Recognition of a Luteibacter pilin by an antibody Fv

Target, the major type 1 subunit fimbrin (pilin) of Luteibacter: MKISTITLAIAITLGATSFTAGAADLDGTINFTGSLTTSTCLIEGKPPGQNLAKKDVDLGGVPIGKLATAGATAGDRGFSITIGGSGDTGCEDGKLARVGFDTSSPLLDTTTGRLNVDAGGATGVQIEVANQDDDKAIHMFTERSHPVVIANHTAVIPLIARYHSLGNPVAGTANSRIGFNVTFD

Starting Fv: VH: QVHLVQSGSELKKPGASVKVSCKASGYDFTLYKMKWVRQAPGQGLEWMGWIRPSSGEPAYAQGFTGRFVFSLDTSVDTAFLEISSLKTEDTGIYYCATLTLKYENPDDNDLTKEEVWGRGTLVTVSS VL: QSVLTQPPSASGTPGQSVNISCSGSSSNIGDDYVYWYQQLPGTAPKLLIYRTNNRASGVPDRFSGSKSDTSASLAISGLRSEDEADYYCATSDDYYDPDLFGGGTKLTVL

Structure prediction before any mutation:
């Protein structure tokens, strides 16, 4: 019977605070990973949003003398990103597809919009990606590729990779990478 | 083997319209931007603009945003330039051009660029 | 309203070298690659140099291109009488603007 509660109104205040700050009582962390996507188009034949698509581009060997001067370019190699496919009925015709790049990529030079190569290899060179249709370089930090309309549930986005000299190149391996995504308008 | 074949000369009066064609062969028409260039008699080259077959997107240089229309028929790999309300200052040669990739040395697998031009279409506008 | 400025004429004698200049701005030559074209009398233009210093297919190595800051140059060494032509520089500013041509330089070989 009866709550005779009269509390220590004075102590209330301050000293009676329960230290139920339970955040310090954690034993561990469970990590959940996953994604939600608005696109149904396959990307290089893989489901979108799971970083499953891989595109390998072999620039080959280039004589270092072709890159002697800052701003020189060499080693152009065509490649493409394929969106959808004839059986990909969820990839809706009429939308414009573009390739965008992961702007947090460690090898991305955010000033030039080009990629640095792995340490321990060549120096004084970057990798440039360009649109194939007009040879214009893509600033991978600020820009996306030119658009391609989806037709017959497919879009093929044609690109070029090449070496770009920073001046005084030193020979070596020139490997790099960047994440990419496809956006639709 | 890459060819751009343009339609023949046109003689028009002021106020008429003209449609110049540029038929492409020997490459994938959808991979490369088609450019249009005007050259008035005795004058330099002017970029009029371009059209991307991959998206259908045209772009026009300043001074060419009104009476000039670029279009495509991708079923026959053909680009078109239409000029409406012709003026005498529209007299000139109209070129189509595209920049394509070409192997120079298959052993090193290095690509170079080749720009292919049509022979030009003379459009004469006189009263 | 970008403009590429070329000298209206240049000349040389067979065996000499000449340079044809192209002056622009930070928004065209400064930011983008430069292209060079040769136009022989009565013919369509021919691409000589793409991306500032790369020779197009079939172009002899006596043709070379360069740029510095907002200016570009076409160098022709060992001049020959068949080099007598009009020469144009070209570049582009951004996605929505088409390419720009210089006014052209008439090269005379004496």
């Amino acid at each position: 019977m009866k709550i005779s509660t009269i509390t220590l109104a004075i102590a209330i205040t301050l000293g009676a605070t329960s230290f139920t700050a339970g955040a310090a009582d954690l034993d561990g962390t469970i990590n959940f990973t996953g994604s939600l996507t608005t696109s149904t188009c396959l990307i290089e034949g893989k489901p979108p949003g799971q970083n499953l698509a891989k595109k390998d581009v072999d620039l080959g060997g280039v004589p270092i003398g072709k890159l002697a001067t800052a701003g020189a370019t060499a080693g152009d190699r065509g490649f493409s990103i394929t969106i959808g496919g004839s059986g990909d009925t969820g990839c809706e015709d009429g939308k414009l597809a573009r390739v965008g790049f992961d702007t947090s990529s460690p090898l991305l030079d955010t000033t030039t919009g080009r990629l640095n190569v792995d340490a321990g290899g060549a120096t004084g060179v970057q990798i440039e990606v360009a649109n194939q249709d007009d040879d214009k370089a893509i600033h991978m930090f600020t820009e996306r590729s030119h658009p391609v309309v989806i037709a017959n549930h497919t879009a093929v986005i044609p690109l070029i990779a090449r070496y770009h000299s920073l001046g005084n190149p030193v020979a070596g391996t020139a490997n790099s990478r960047i994440g990419f995504n496809v956006t639709f308008d | 083997q890459v060819h751009l074949v343009q339609s023949g000369s046109e003689l028009k009066k002021p106020g008429a319209s003209v449609k110049v064609s540029c038929k492409a062969s020997g490459y994938d028409f959808t991979l490369y931007k088609m450019k249009w260039v005007r050259q008035a008699p005795g004058q330099g080259l002017e970029w009029m603009g371009w059209i991307r077959p991959s998206s259908g997107e045209p772009a026009y240089a300043q001074g060419f945003t009104g009476r000039f229309v670029f279009s495509l028929d991708t079923s026959v790999d053909t680009a078109f330039l239409e000029i409406s309300s012709l003026k005498t200052e529209d007299t000139g040669i109209y070129y189509c051009a595209t920049l394509t990739l070409k192997y120079e040395n298959p052993d090193d697998n290095d690509l170079t660029k080749e720009e292919v031009w049509g022979r030009g279409t003379l459009v004469t506008v006189s009263s | 309203q970008s403009v590429l400025t070329q000298p209206p004429s240049a000349s040389g004698t067979p065996g000499q070298s000449v340079n044809i200049s192209c002056s622009g701005s930070s928004s065209n030559i400064g930011d983008d690659y430069v292209y060079w074209y040769q136009q022989l009398p009565g013919t369509a233009p021919k691409l000589l140099i793409y991306r500032t210093n790369n020779r197009a297919s079939g172009v002899p190595d006596r043709f070379s291109g360069s740029k510095s800051d907002t200016s570009a140059s076409l160098a022709i060494s060992g001049l020959r009488s068949e080099d007598e032509a009009d020469y144009y520089c070209a570049t582009s500013d951004d996605y929505y603007d088409p390419d720009l041509f210089g006014g052209g330089t008439k090269l005379t070989v004496l």

The site combined target strands bearing Thr73, Arg77, Glu128, Val149 and Ile160 with loops bearing Asp76, His146, Pro147 and the acidic stretch Gln132-Asp133-Asp134-Asp135-Lys136. Each antibody chain is numbered sequentially, and residues given without a chain belong to the target. Every structure and binding outcome described here was computed, not measured. Each mutant was built on, and compared with, the best design so far, called the incumbent.

1. Heavy-chain L111M + light-chain R51Q was disfavored by the calculation. No reliable pose emerged. Light-chain Arg51 had bridged Asp76 and Asp135 and hydrogen-bonded to Thr73, while heavy-chain Leu111 had rested against Asp76 and Arg77. Neutral glutamine cannot form salt bridges, a plausible cost.

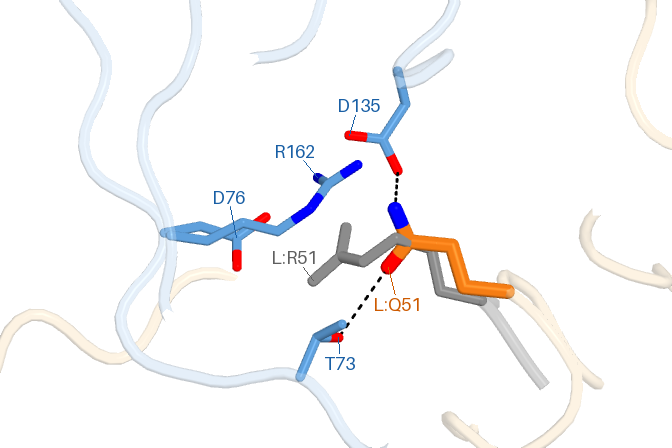
Light-chain R51Q near Thr73, Asp76, Asp135 and Arg162, with the old side chain gray, the new one orange and target residues blue. Only one of the repeated predictions is pictured each time, with dashes for its possible hydrogen bonds; the description keeps to bonds found in a majority of the models.

2. Heavy-chain L99F + light-chain N54F was predicted to impair binding. Heavy-chain Leu99 had grazed Asp134 and Asp135, and light-chain Asn54 had hydrogen-bonded to Thr73. Phenylalanine cannot replace that bond, but without a dependable pose the cause remained uncertain.

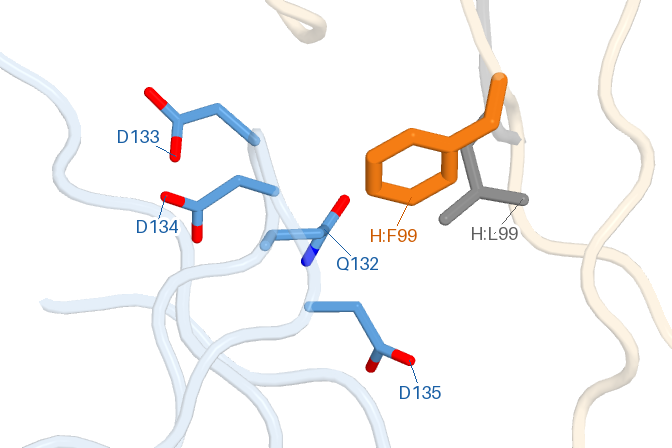
Heavy-chain L99F beside target residues Gln132 to Asp135.

3. Light-chain Y33F + R51Y was expected to reduce affinity. Again the placement of the Fv was uncertain. Light-chain Tyr33 had hydrogen-bonded to Glu128 and His164, so the pair removed both a bonding hydroxyl and the charge facing Asp76 and Asp135. Either loss could have mattered.

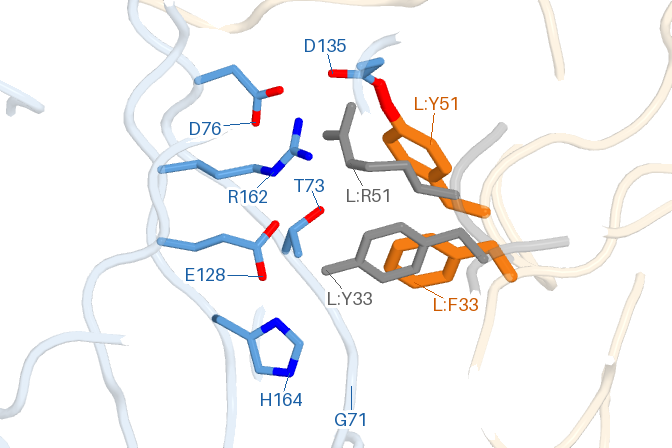
Light-chain Y33F + R51Y with Thr73, Asp76, Glu128, Asp135 and His164.

4. Heavy-chain L31I + L101F was predicted to stabilize the complex. In CDR-H3, Phe101 kept the leucine's packing on Gln132 and Ile160 and also reached Asp135. Heavy-chain Ile31 only brushed Pro158, on which leucine had packed. The broader ring offered the likelier explanation, though neither edit was tested alone. This mutant became the incumbent.

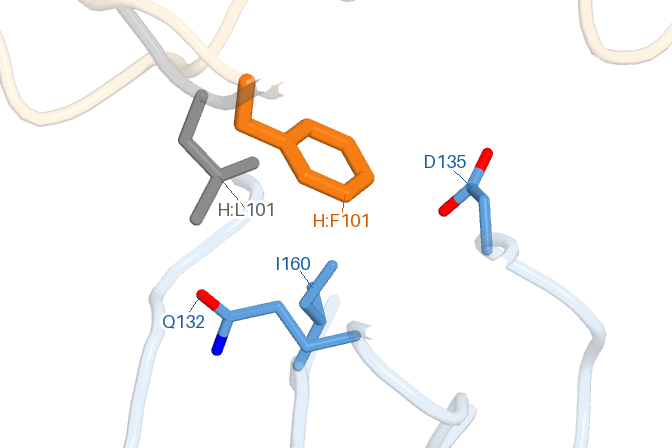
Heavy-chain L101F with Gln132, Asp135 and Ile160.

5. Heavy-chain L99I + D110L was expected to enhance affinity greatly. Heavy-chain Ile99 packed along Asp133, Asp134 and Asp135, where leucine had met only Asp134. Heavy-chain Leu110 exchanged a salt bridge to Lys66 for packing on Gly75, Asp76 and Arg77, and heavy-chain Lys33 gained contact with Asp133. Even charged residues present backbone and methylene groups, and covering these may have outweighed an ion pair. Both edits were carried forward.

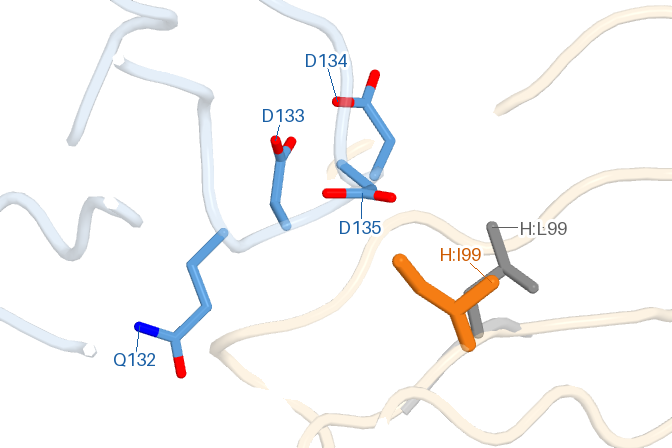
Heavy-chain L99I beside target residues Gln132 to Asp135.

6. Heavy-chain S55D + F101L + light-chain Y33L was strongly disfavored by the calculation. Light-chain Leu33 made no lasting contact, forfeiting the bonds to Glu128 and His164, and heavy-chain Leu101 no longer reached Asp135. Heavy-chain Asp55 still lay on Pro147, but nearby heavy-chain Arg52 lost its bridges to Asp133 and Asp134. The damage was probably shared.

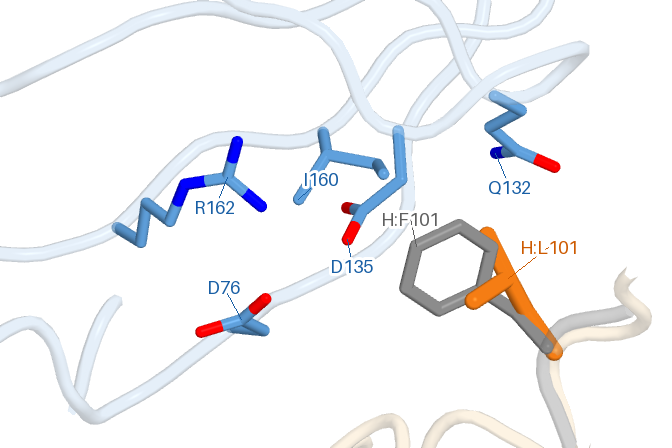
Heavy-chain F101L with Gln132, Asp135 and Ile160.

7. Heavy-chain S54G + I99T was predicted to destabilize the complex markedly. Heavy-chain Gly54 retained the backbone bond to Val149 but lost the serine's bond to the Pro147 backbone and its packing on Val148. Heavy-chain Thr99, branched like isoleucine but smaller and polar, merely grazed Asp133. New CDR-H3 contacts with Arg77 and Gly78 apparently did not compensate.

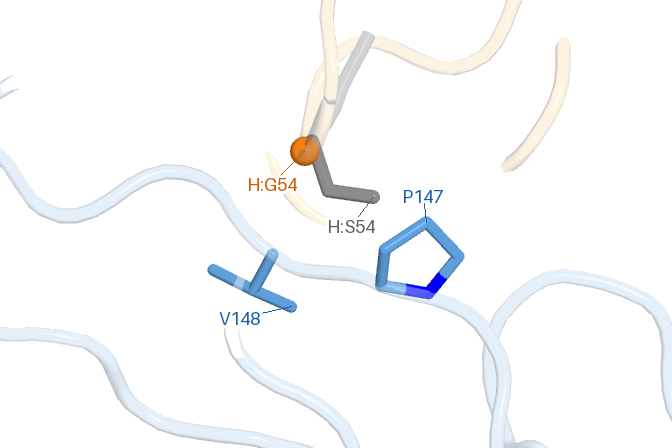
Heavy-chain S54G with Pro147 and Val148.

8. Heavy-chain R52K + light-chain D93Q was expected to reduce affinity sharply. Heavy-chain Arg52 had engaged Asp133, Asp134 and His146 together. Lysine kept only Asp133 and bonded to the Pro147 backbone, while heavy-chain Ser54 and Ser55 lost that proline. The light-chain Gln93 backbone gained a bond to Lys136. Charge alone seemed a poor substitute for the broad guanidinium group.

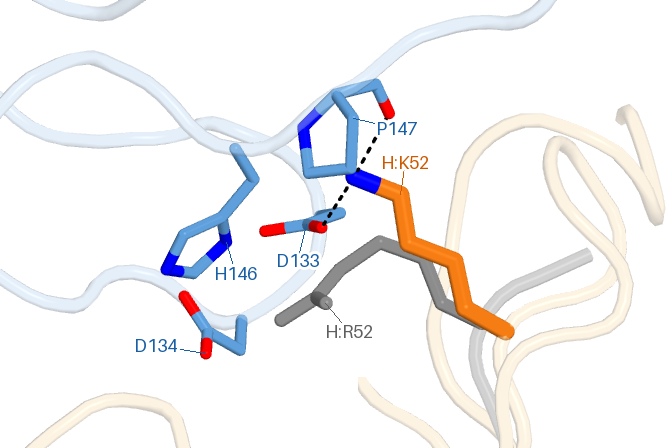
Heavy-chain R52K with Asp133, Asp134, His146 and Pro147.

9. Heavy-chain I99P + light-chain N54Q was predicted to impair binding severely. Heavy-chain Pro99 packed only on Asp134, and the longer light-chain Gln54 lost the hydrogen bond to Thr73. Heavy-chain Lys33, Phe101 and Leu110 also shed contacts, suggesting a disturbance beyond the edited positions.

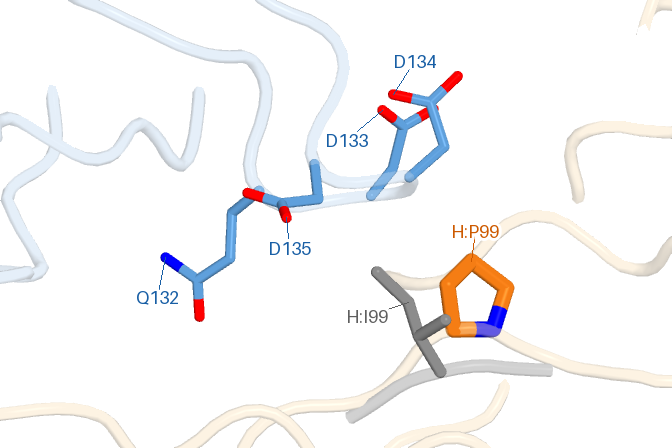
Heavy-chain I99P beside target residues Gln132 to Asp135.

10. The calculation disfavored heavy-chain K33A + I99F. Heavy-chain Ala33 preserved the backbone bond to Asp133 but lost the lysine's packing and its salt bridge to Asp134. Heavy-chain Phe99 covered the same aspartates as isoleucine, although heavy-chain Lys113 stopped packing on Asp135. The missing charge was a likely cause, but the ring may have contributed.

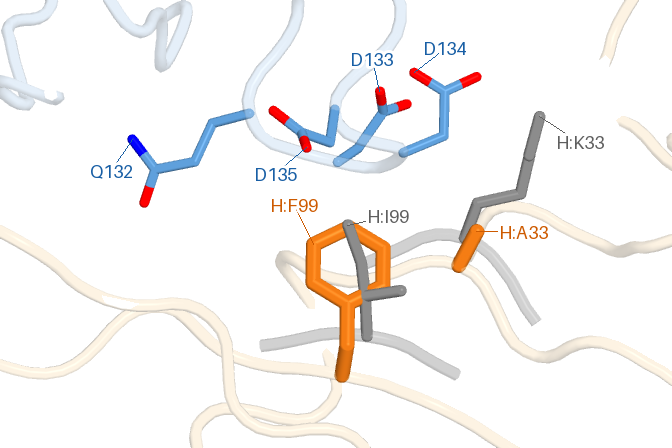
Heavy-chain K33A + I99F beside target residues Gln132 to Asp135.

11. Heavy-chain I31M + I99K was predicted to destabilize the complex substantially. No trustworthy pose was obtained, so contacts could not explain the result. Heavy-chain Ile31 had been peripheral, whereas heavy-chain Ile99 had lain against the aspartates. Lysine might seem suited to them, but heavy-chain Lys33 and Lys113 already supplied charge there.

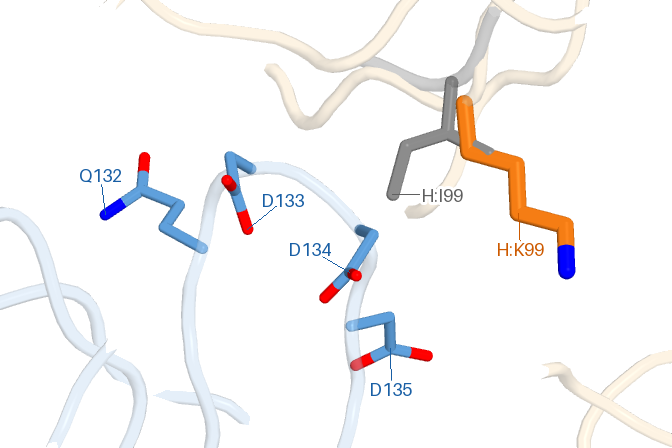
Heavy-chain I99K beside target residues Gln132 to Asp135.

12. Heavy-chain S54G + F101M + L110D was expected to reduce affinity considerably. Heavy-chain Asp110 bonded to the Asp76 backbone in place of the leucine's wider packing, without recovering the Lys66 bridge. Heavy-chain Met101 lost Gln132, and heavy-chain Gly54 again lost Pro147 and Val148. All three edits thinned the packing, which may explain the decline.

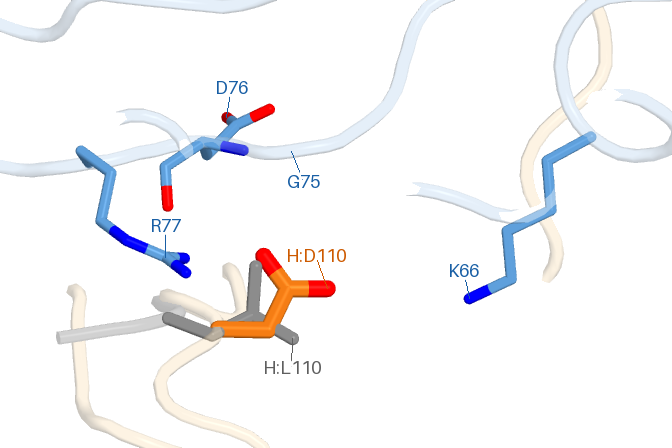
Heavy-chain L110D with Lys66, Gly75, Asp76 and Arg77.

13. Heavy-chain N109D + light-chain R51G was heavily disfavored by the calculation. Heavy-chain Asp109, previously a marginal asparagine, gained a backbone bond to Gly78. Light-chain Gly51 gave up all the arginine's contacts, and heavy-chain Ile99 slipped off Asp133 and Asp134. The arginine's bridges to Asp76 and Asp135 appeared worth its proximity to the like-charged Arg162.

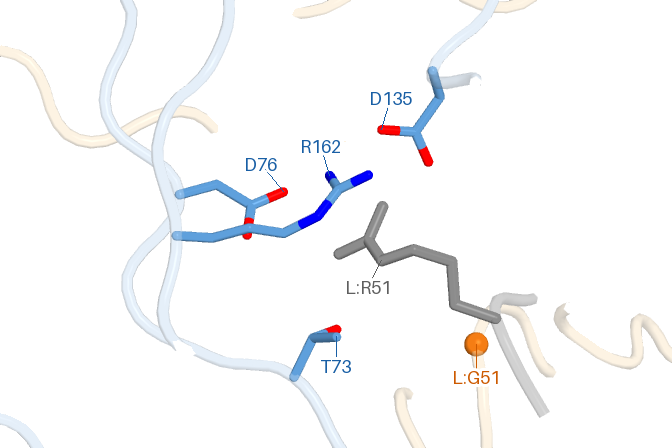
Light-chain R51G with Thr73, Asp76, Asp135 and Arg162.

14. Heavy-chain S54Y + light-chain S92D was predicted to impair binding greatly. Heavy-chain Tyr54 bonded to Asp133 and packed on it and Pro147, but abandoned the serine's bonds to the Pro147 and Val149 backbones. Light-chain Asp92 only skimmed Asp135 and Lys136, forming no salt bridge where serine had packed on the lysine. The tyrosine may have been too bulky for close backbone pairing.

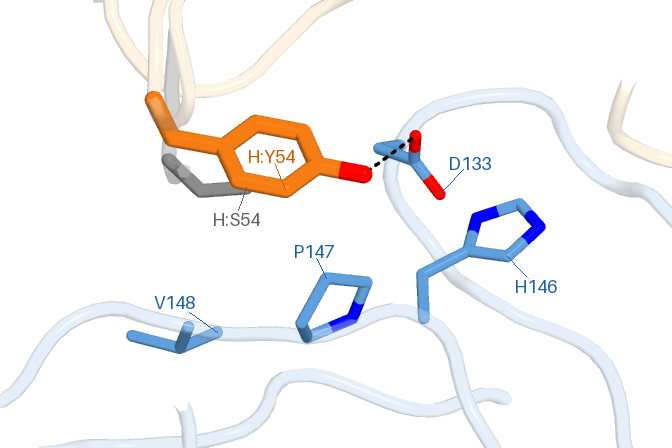
Heavy-chain S54Y with Asp133, His146, Pro147 and Val148.

15. A large drop in affinity was expected for heavy-chain I31K + L111S + light-chain D97N. Heavy-chain Lys31 bonded to Gln132, while heavy-chain Tyr32 lost its own bond there. Heavy-chain Ser111 lost the backbone bond to Asp76, and heavy-chain Leu110 left Gly75 and Arg77, suggesting that Leu111 had helped seat the loop. Light-chain position 97 made no persistent contact in either form.

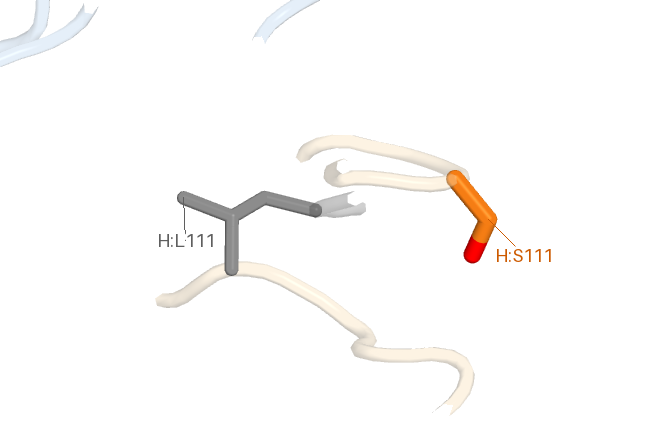
Heavy-chain L111S, with the old binder overlaid on the new pose and no target residue near enough to draw.

16. Heavy-chain T100V + light-chain D31S + S92W was predicted to improve binding. Heavy-chain position 100 and light-chain position 31 lacked stable target contacts before and after. Light-chain Trp92 packed on Lys136, as serine had. An indole can cover more of a lysine side chain, and removing an aspartate might ease repulsion from an acidic site, but the contacts did not explain the gain. This mutant became the incumbent.

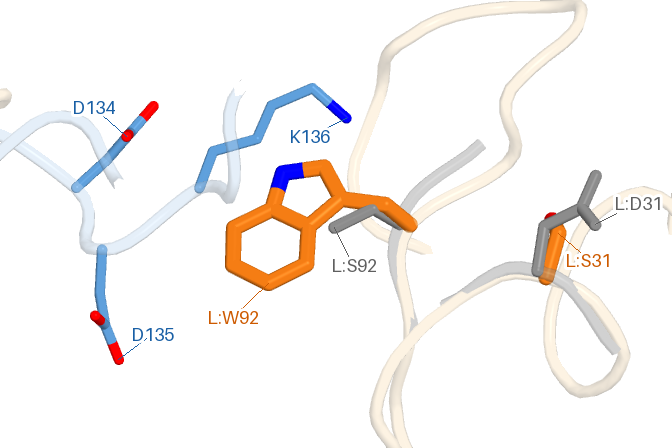
Light-chain D31S + S92W with Asp134, Asp135 and Lys136.

The best design was mutant 16, strongly favored over the start by the calculation and modelled with a confident interface. It carried heavy-chain L31I + L99I + T100V + L101F + D110L and light-chain D31S + S92W.

Final Fv: VH: QVHLVQSGSELKKPGASVKVSCKASGYDFTIYKMKWVRQAPGQGLEWMGWIRPSSGEPAYAQGFTGRFVFSLDTSVDTAFLEISSLKTEDTGIYYCATIVFKYENPDDNLLTKEEVWGRGTLVTVSS VL: QSVLTQPPSASGTPGQSVNISCSGSSSNIGSDYVYWYQQLPGTAPKLLIYRTNNRASGVPDRFSGSKSDTSASLAISGLRSEDEADYYCATWDDYYDPDLFGGGTKLTVL

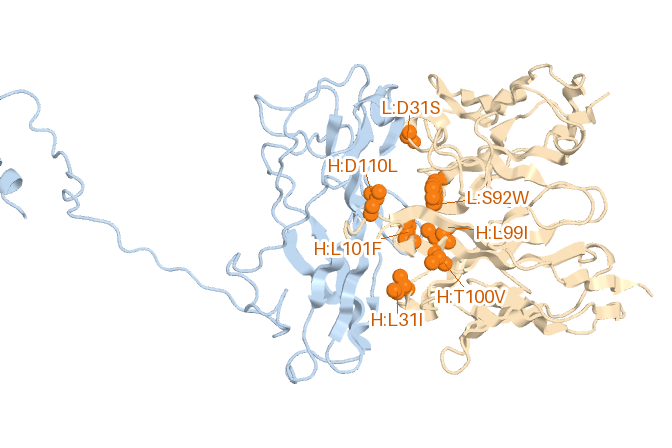
The final complex, with the target pale blue, the binder pale orange and side chains that differ from the start as orange spheres.

The predictions favored positive charges around the target's aspartates: heavy-chain Lys33 at Asp134, Arg52 at Asp133 and Asp134, and Lys113 at Asp135, with light-chain Arg51 spanning Asp76 and Asp135. They also favored nonpolar packing from heavy-chain Ile99 along the acidic loop, Phe101 on Asp135 and Ile160, and Leu110 and Leu111 along Gly75 to Gly78, plus light-chain Trp92 on Lys136. Well-placed hydrogen bonds completed the interface, from the small heavy-chain Ser54 to the Pro147 and Val149 backbones, light-chain Tyr33 to Glu128 and His164, and light-chain Asn54 to Thr73.

The predictions argued against replacing either arginine, removing these hydrogen-bonding groups, shrinking heavy-chain Phe101, or putting polar residues at heavy-chain positions 99, 110 and 111. Proline and phenylalanine at heavy-chain position 99 also appeared only in disfavored mutants. Because every mutant combined edits, these preferences remained inferences about individual residues.